The target is the archaeal large ribosomal subunit protein uL30.

Target sequence: MSKVYVVVRVRGETHVKKTIADSLKTLGLTRKNHCTLIVENESTQGLLQKIKDYVTWGEANEGTVGSLLAKRGRVSIAKPLSDDFVKENSAYPDIKSFALALSKGEATMVSVKGLKNYFRLNPPKKGFERGGIKYPFSVGGALGYRGEKINDLVGRMV

Starting minibinder sequence: GEIYRLRAIIEGKEGEPYSLRVLMEKNSDVAVKVMKAIRKFKEEKEMDAEKIIEKIKKELEKEKVKRYKISARLEEKDGKKIVKIDVEIEEQ

Folding the sequences together gives this model.
């Protein structure tokens, strides 16, 4: 069973180096408050370190994955993800079964054909940490690895 | 064209619902049809590797892909049956 990260973009595009902007774009993190799900491996760890000053991340639990798909999953700008869409465009019969597989690293965002590779979230209720969006979580800010606390943050943003 | 792979695992015990895991490098209309066939194997509890290979082969031949490779094997561990399916697809 592989770890699955949820990655949330917390800083905008002001003064972003091109190489970092390209990495964020590859993940679908083109705007602040977008998020995505990735499987943890050596390659994705390197990518997270490259973009660490613009994102926060941690281990997604099944509840968080389920909430993201059910409340924020999109197959077009105007069209939400549905159980019927999952059934017709993947090996999974519904969103719940896909969410379980995704949370275990047994599926990825590409496993449902046509699913957008990112989720658009609200700004977090009660804001980010008081240290702000320019400092790491370890010293009271919003950036970087936060472990399982990522689930609390995403819960305030769906 | 591009070559990509799909791996699926169906597992379960007698008298219980079976589970399905599917990992793929990319998705496509062909991959969706293969995935739907695999879901049907899980629903019908089809664990015969030769039948699985034959049915996926027929599906890929309908899609007229350039090349494909299919393997499937049945394993038993701790009273659980596990079928591992590997499909490699090269589209036109």
């Amino acid at each position: 069973m592989s770890k699955v990260y949820v990655v949330v973009r917390v800083r905008g595009e002001t003064h972003v180096k091109k190489t970092i902007a390209d990495s964020l774009k590859t993940l679908g993190l083109t705007r602040k408050n977008h998020c995505t799900l990735i499987v943890e491996n050596e390659s994705t760890q390197g990518l997270l370190q490259k973009i660490k000053d613009y994102v926060t991340w941690g281990e997604a639990n099944e509840g968080t994955v389920g909430s993201l798909l059910a409340k924020r999953g999109r197959v077009s700008i105007a069209k939400p993800l549905s159980d019927d869409f999952v059934k017709e465009n993947s090996a999974y019969p519904d969103i719940k079964s896909f969410a379980l597989a995704l949370s275990k690293g047994e599926a990825t965002m590409v496993s449902v054909k046509g699913l957008k590779n990112y989720f658009r979230l609200n700004p977090p209720k009660k804001g980010f940490e008081r240290g702000g969006i320019k400092y790491p979580f370890s010293v009271g800010g919003a950036l970087g690895y936060r472990g399982e606390k990522i689930n609390d943050l995403v819960g305030r943003m769906v | 064209g591009e070559i990509y792979r799909l791996r699926a695992i169906i597992e379960g015990k007698e008298g219980e619902p079976y589970s399905l895991r599917v990992l793929m490098e990319k998705n496509s209309d062909v991959a969706v049809k293969v995935m739907k066939a695999i879901r049907k194997f899980k629903e019908e509890k089809e664990m015969d590797a030769e039948k699985i290979i034959e049915k996926i082969k027929k599906e890929l031949e309908k899609e007229k892909v350039k090349r494909y490779k299919i393997s499937a094997r049945l394993e038993e561990k701790d009273g659980k049956k596990i079928v591992k399916i590997d499909v490699e697809i090269e589209e036109q």

All structures and binding outcomes here are computed predictions, and none comes from an experiment.

The first variant makes the replacement A49P in the binder's second helix, where alanine has no lasting contact with the target. Predicted binding is essentially unchanged. Proline makes no contact either, and although it often disrupts helices, it seems tolerated here. The starting design remains the reference.

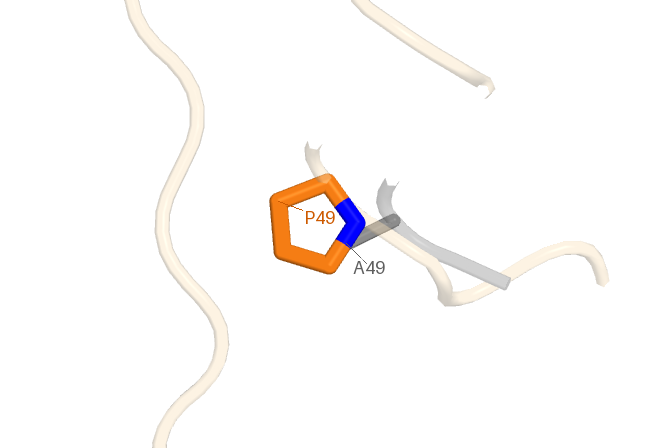
A49P, with no target residue near enough to draw; close-ups show old side chains in gray, new ones in orange and target residues in blue. Only one of the repeated predictions is pictured each time, with dashes for its possible hydrogen bonds; the discussion ignores those that don't recur across predictions.

The next variant combines V22L and L23M in the second strand with R39Q in the first helix. V22 rests against the target's A91, L23 grazes its G105 to A107, and R39 touches its K87 and A91 while hydrogen bonding to the backbone of K87, S90 and Y92. Together the replacements are predicted to boost binding, and all three enter the reference.

L22 forms a backbone-to-backbone hydrogen bond with the target's E106, M23 lies against T108, and Q39 keeps only the A91 contact. Elsewhere, the binder's M24 reaches S111, its K36 trades a salt bridge with E88 for a hydrogen bond to the K87 backbone, and its M35 leaves S90 and A91. A better-seated strand may outweigh the losses, but no single replacement can be credited.

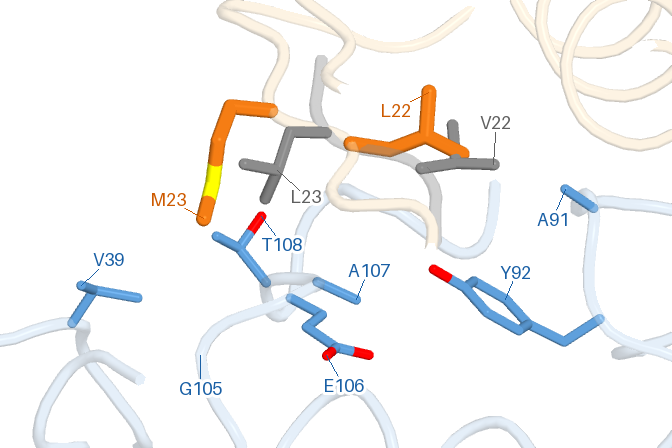
V22L and L23M beside target residues A91, Y92 and G105 to T108.

L20P, M23H and Q39W alter residues that respectively brush the target's E106, lie against T108 and touch A91. Predicted binding drops sharply, and no reliable bound arrangement emerges. Proline removes a backbone hydrogen bond donor from the strand and tryptophan adds considerable bulk, though any of the three could be responsible.

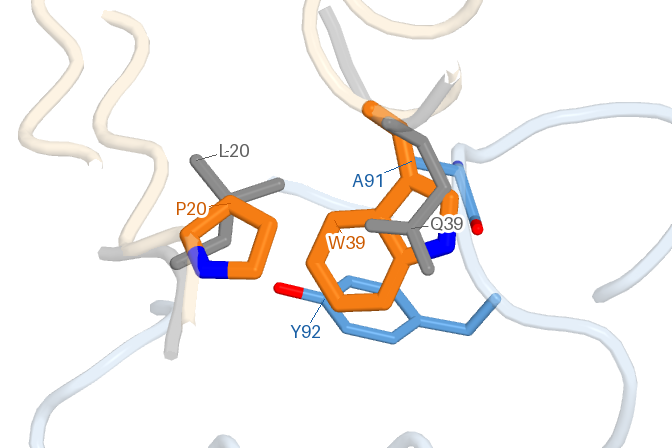
Q39W and L20P laid onto the earlier design's pose, with target A91 and Y92.

D29E lengthens a first-helix side chain that forms a salt bridge with the target's K113. This is predicted to diminish binding greatly, leaving the binder's placement uncertain. Since the charge is preserved, the likely issue is geometry: one extra methylene may put the carboxylate out of position.

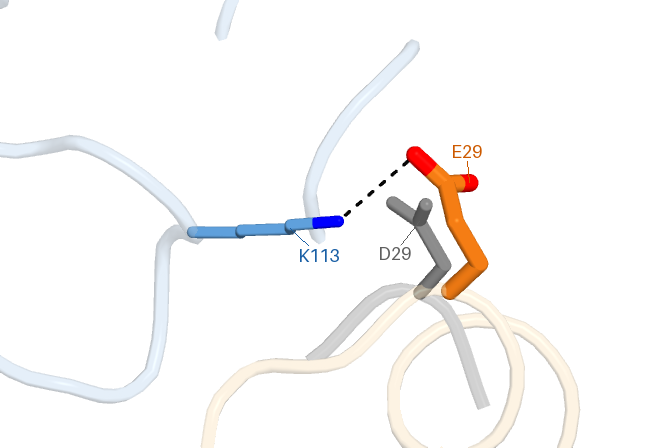
D29E next to the target's K113.

V32Q replaces a valine on the same helix that nestles against the target's N89 and K113. A large loss of binding is predicted, with no dependable model of the complex. Valine's compact, nonpolar side chain probably suits this spot better than a longer, polar one.

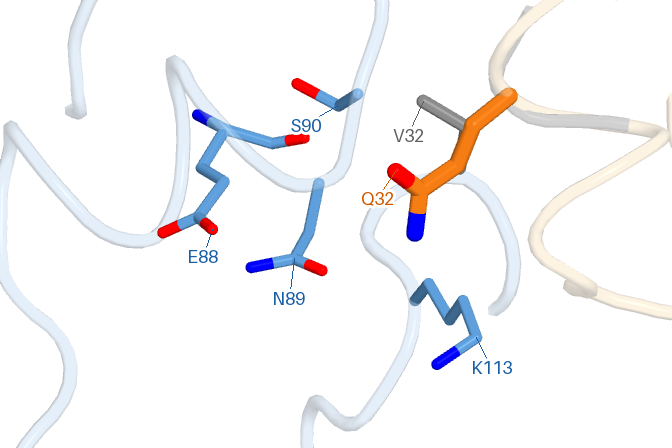
V32Q laid onto the earlier design's pose, with target E88, N89, S90 and K113.

S28E, V32Y and K36E come together. Loop residue S28 skims the target's K113, V32 sits against N89 and K113, and K36 touches S90 and hydrogen bonds to the K87 backbone. The combination is predicted to diminish binding severely, and the binder finds no convincing placement. Tyrosine may crowd the valine's site, while glutamate at 36 cannot donate lysine's hydrogen bond and may repel the target's E88.

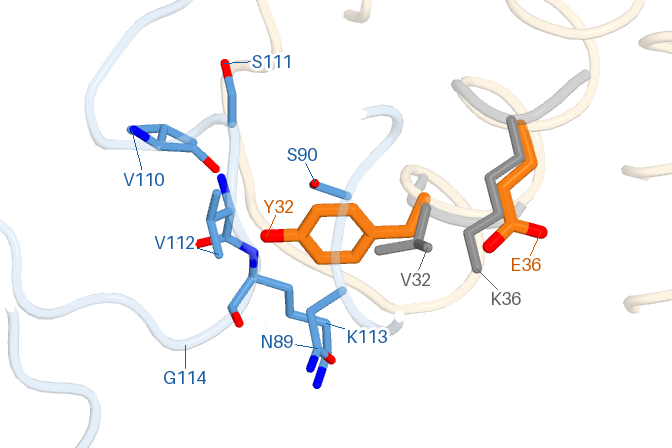
V32Y and K36E laid onto the earlier design's pose, with target N89, S90 and V110 to G114.

K36Y changes only the lysine that reaches the target's S90 and K87 backbone. Modelled binding falls steeply, and the bound arrangement is unresolved. A flexible chain ending in a positive charge suits backbone carbonyls, and a rigid aromatic ring probably cannot reproduce that fit.

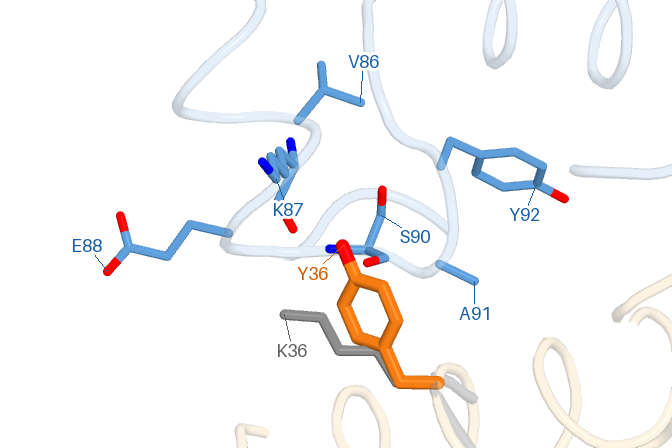
K36Y laid onto the earlier design's pose, with target V86 to Y92.

M23W puts tryptophan in place of the strand methionine lying against the target's T108. The replacement is predicted to diminish binding markedly, and no trustworthy complex results. Methionine can bend to follow a surface, whereas the broad indole ring may not fit.

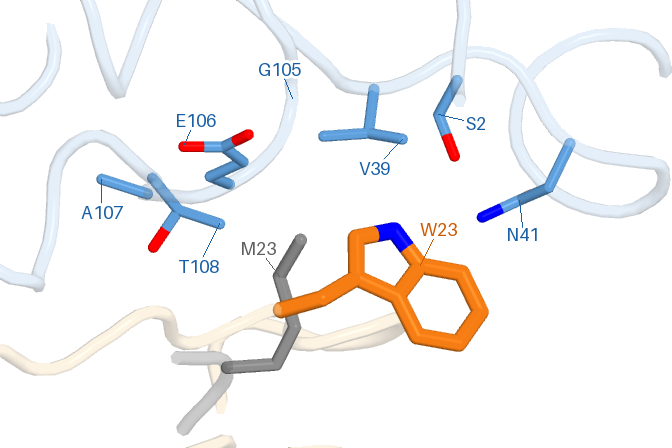
M23W near target S2, V39, N41 and G105 to T108.

A31M enlarges a first-helix residue that has no persistent contact with the target. It is predicted to boost binding substantially, and this variant becomes the reference. M31 makes no persistent contact either, but the binder's V32 gains the target's S90, while its M24 loses S111. These shifts hardly explain so large a gain; methionine may act indirectly, by steadying the helix within the binder.

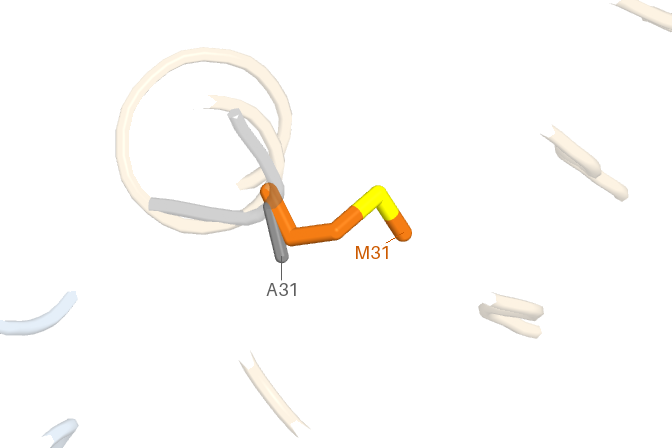
A31M, with no target residue near enough to draw.

M24S, D29Y and V32G replace the loop methionine touching the target's V110, the aspartate paired with K113, and the valine against N89, S90 and K113. Binding is predicted to suffer heavily, with no credible docking. The variant gives up two nonpolar side chains and a charge partner, and glycine may loosen the helix, so several causes are plausible.

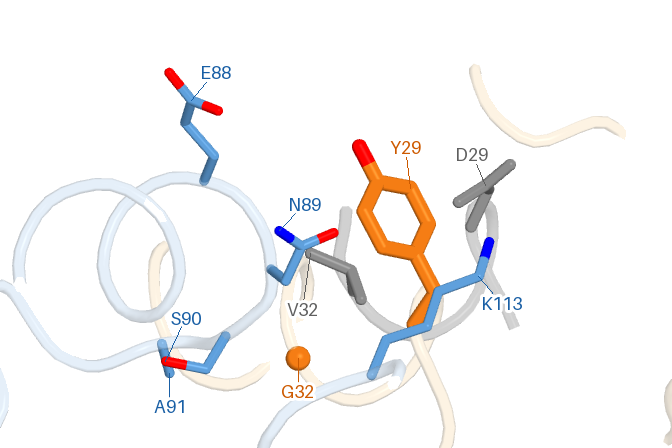
V32G and D29Y with target E88 to A91 and K113.

S19K, R21N and K26E affect the second strand and the following loop. S19 lightly touches the target's E106, R21 lies against E106 and hydrogen bonds to S2, and K26 grazes V110. The set is predicted to diminish binding strongly, and the complex cannot be modelled with confidence. Losing arginine's reach and positive charge beside E106 is a reasonable suspect, though it is not tested alone.

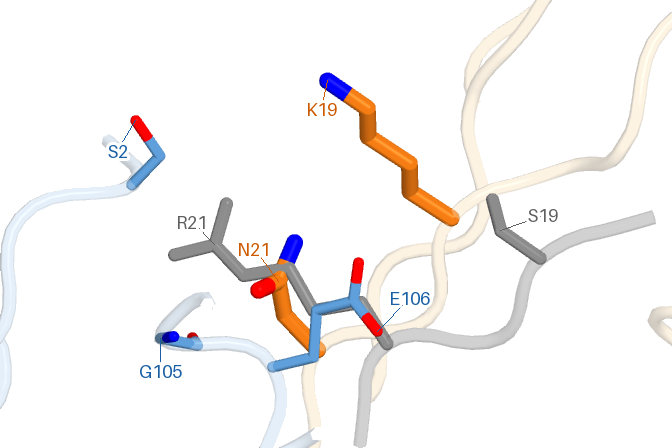
R21N and S19K with target S2, G105 and E106.

Another variant joins N27A, D29E and Q39A. Loop residue N27 hydrogen bonds to the backbone of the target's V110 and S111 and touches K113, D29 forms its salt bridge, and Q39 now only brushes A91. Predicted binding is far weaker. A27 and E29 both touch K113, but the hydrogen bonds and salt bridge are gone, as is the contact between the binder's M24 and V110. A39 still brushes A91. The lost polar bonds probably matter most, and glutamate again seems a poor substitute for aspartate.

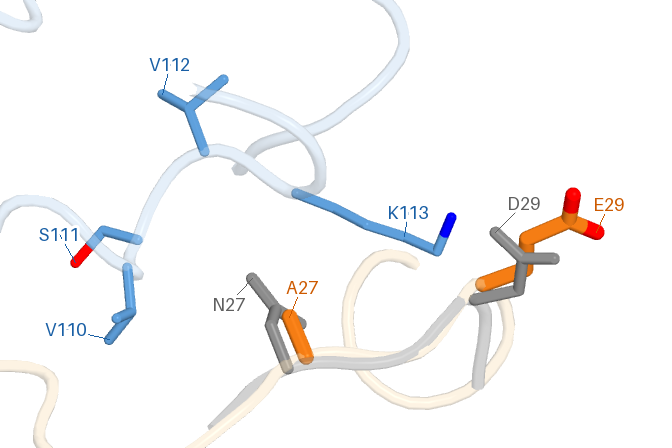
N27A and D29E with target V110 to K113.

M23E, N27L and E61K change the methionine against the target's T108, the asparagine bonded to its V110 and S111 backbone, and a second-helix glutamate with no stable contact. Predicted binding holds about level, and the reference stays as it is. Neither E23 nor K61 engages the target steadily. L27 loses the hydrogen bonds but lies against S111 and K113, while the binder's M24 regains S111 and its M35 regains S90. Added nonpolar contact may offset the losses.

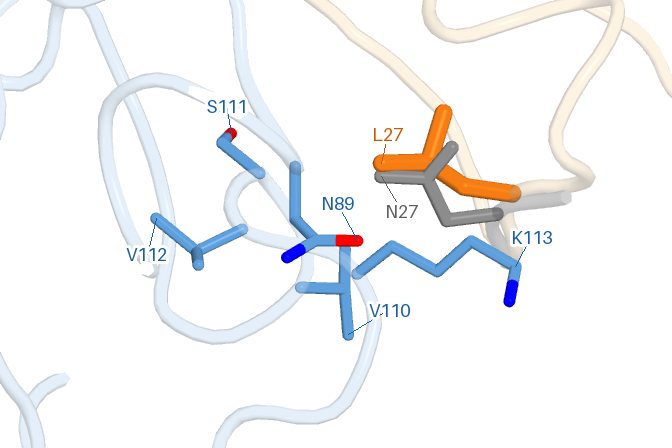
N27L with target N89 and V110 to K113.

M23E is also tried with K26V and D29Q, at positions that respectively meet the target's T108, graze V110 and pair with K113. This combination is predicted to diminish binding by a wide margin. E23 and V26 make no lasting contact, Q29 hydrogen bonds to N89 instead of pairing with K113, and the binder's R21 loses S2 and E106. Because M23E is tolerated in the previous combination, suspicion falls mainly on the lost charge at 29, although K26V may contribute.

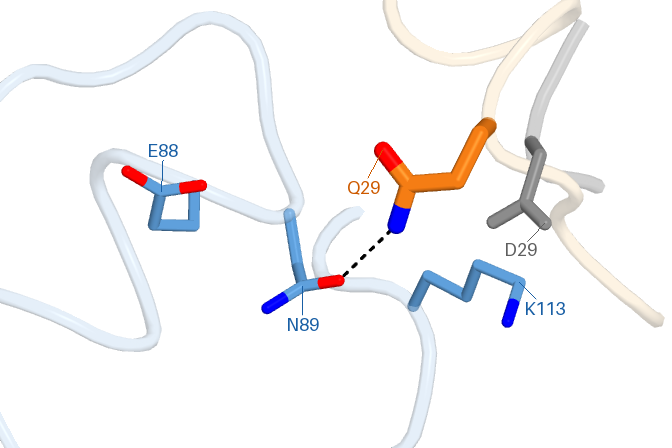
D29Q with target E88, N89 and K113.

N27T alone replaces the asparagine that touches the target's K113 and bonds to its V110 and S111 backbone. It is predicted to diminish binding, though less drastically. T27 keeps only the K113 contact, and the binder's M24 loses V110. Threonine seems too short to supply either asparagine's hydrogen bonds or leucine's compensating contact.

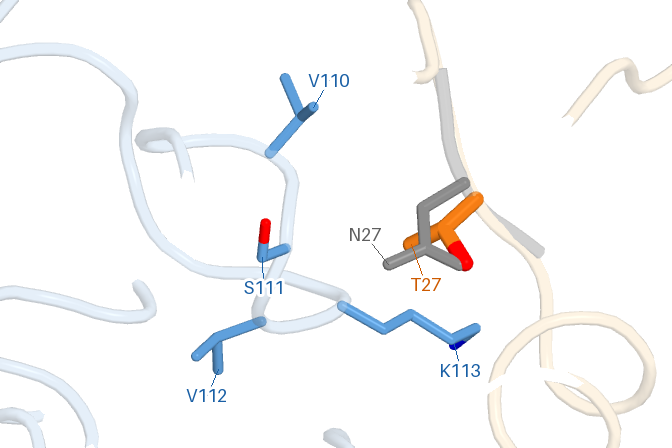
N27T with target V110 to K113.

L22F, M24Y and D29Y put aromatic rings where L22 shares a backbone hydrogen bond with the target's E106, M24 touches V110 and D29 pairs with K113. The prediction is for much weaker binding, without a well-defined complex. The rings may crowd the interface, and tyrosine cannot form the salt bridge.

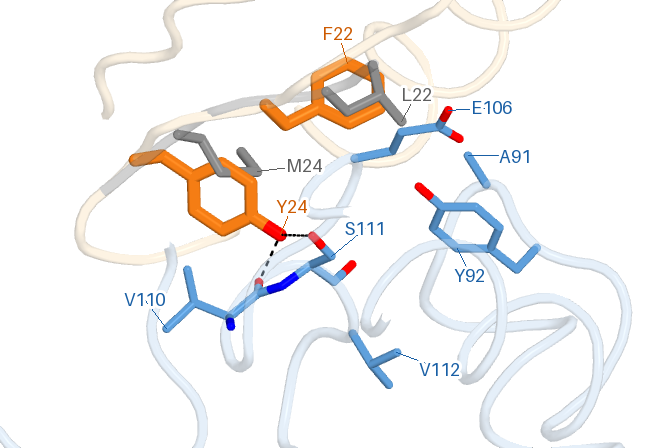
M24Y and L22F with target A91, Y92, E106 and V110 to V112.

The best design overall carries V22L, L23M, A31M and R39Q. It is predicted to bind far better than the starting design, with a confidently modelled interface.

Final sequence: GEIYRLRAIIEGKEGEPYSLRLMMEKNSDVMVKVMKAIQKFKEEKEMDAEKIIEKIKKELEKEKVKRYKISARLEEKDGKKIVKIDVEIEEQ

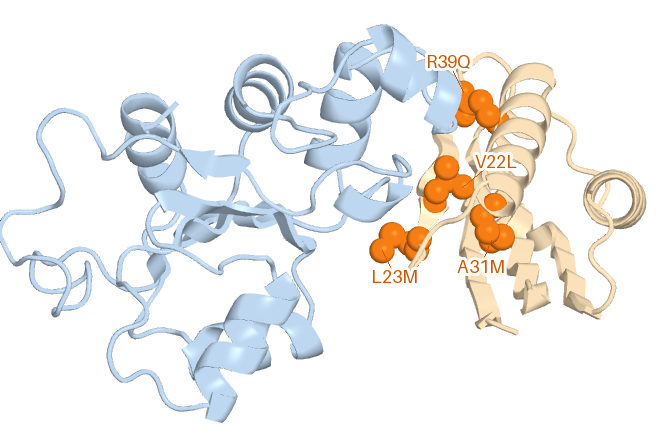
The final complex, with the target pale blue, the binder pale orange and side chains that differ from the start as orange spheres.

The predictions favor a binder that engages the target's K87 to S90 and E106 to K113 together. On the binder's first helix, they favor aspartate at 29 for the salt bridge with K113, compact valine at 32 against N89, S90 and K113, and lysine at 36 for the backbone of K87 and E88. Methionine at 31 helps, apparently indirectly.

Along the binder's strand and loop, the favored arrangement has arginine at 21 beside S2 and E106, leucine at 22 with its backbone bonded to E106, and methionines at 23 and 24 against T108 and V110, although the T108 contact can be spared in one combination. Position 27 suits asparagine, which bonds to the V110 and S111 backbone, with leucine a possible alternative.

The predictions argue against tryptophan at 23, threonine at 27, glutamine at 32, tyrosine at 36 and even the conservative glutamate at 29. Every variant that adds an aromatic ring at the interface fares much worse, so slender or compact side chains with well-placed polar groups appear to suit this surface best.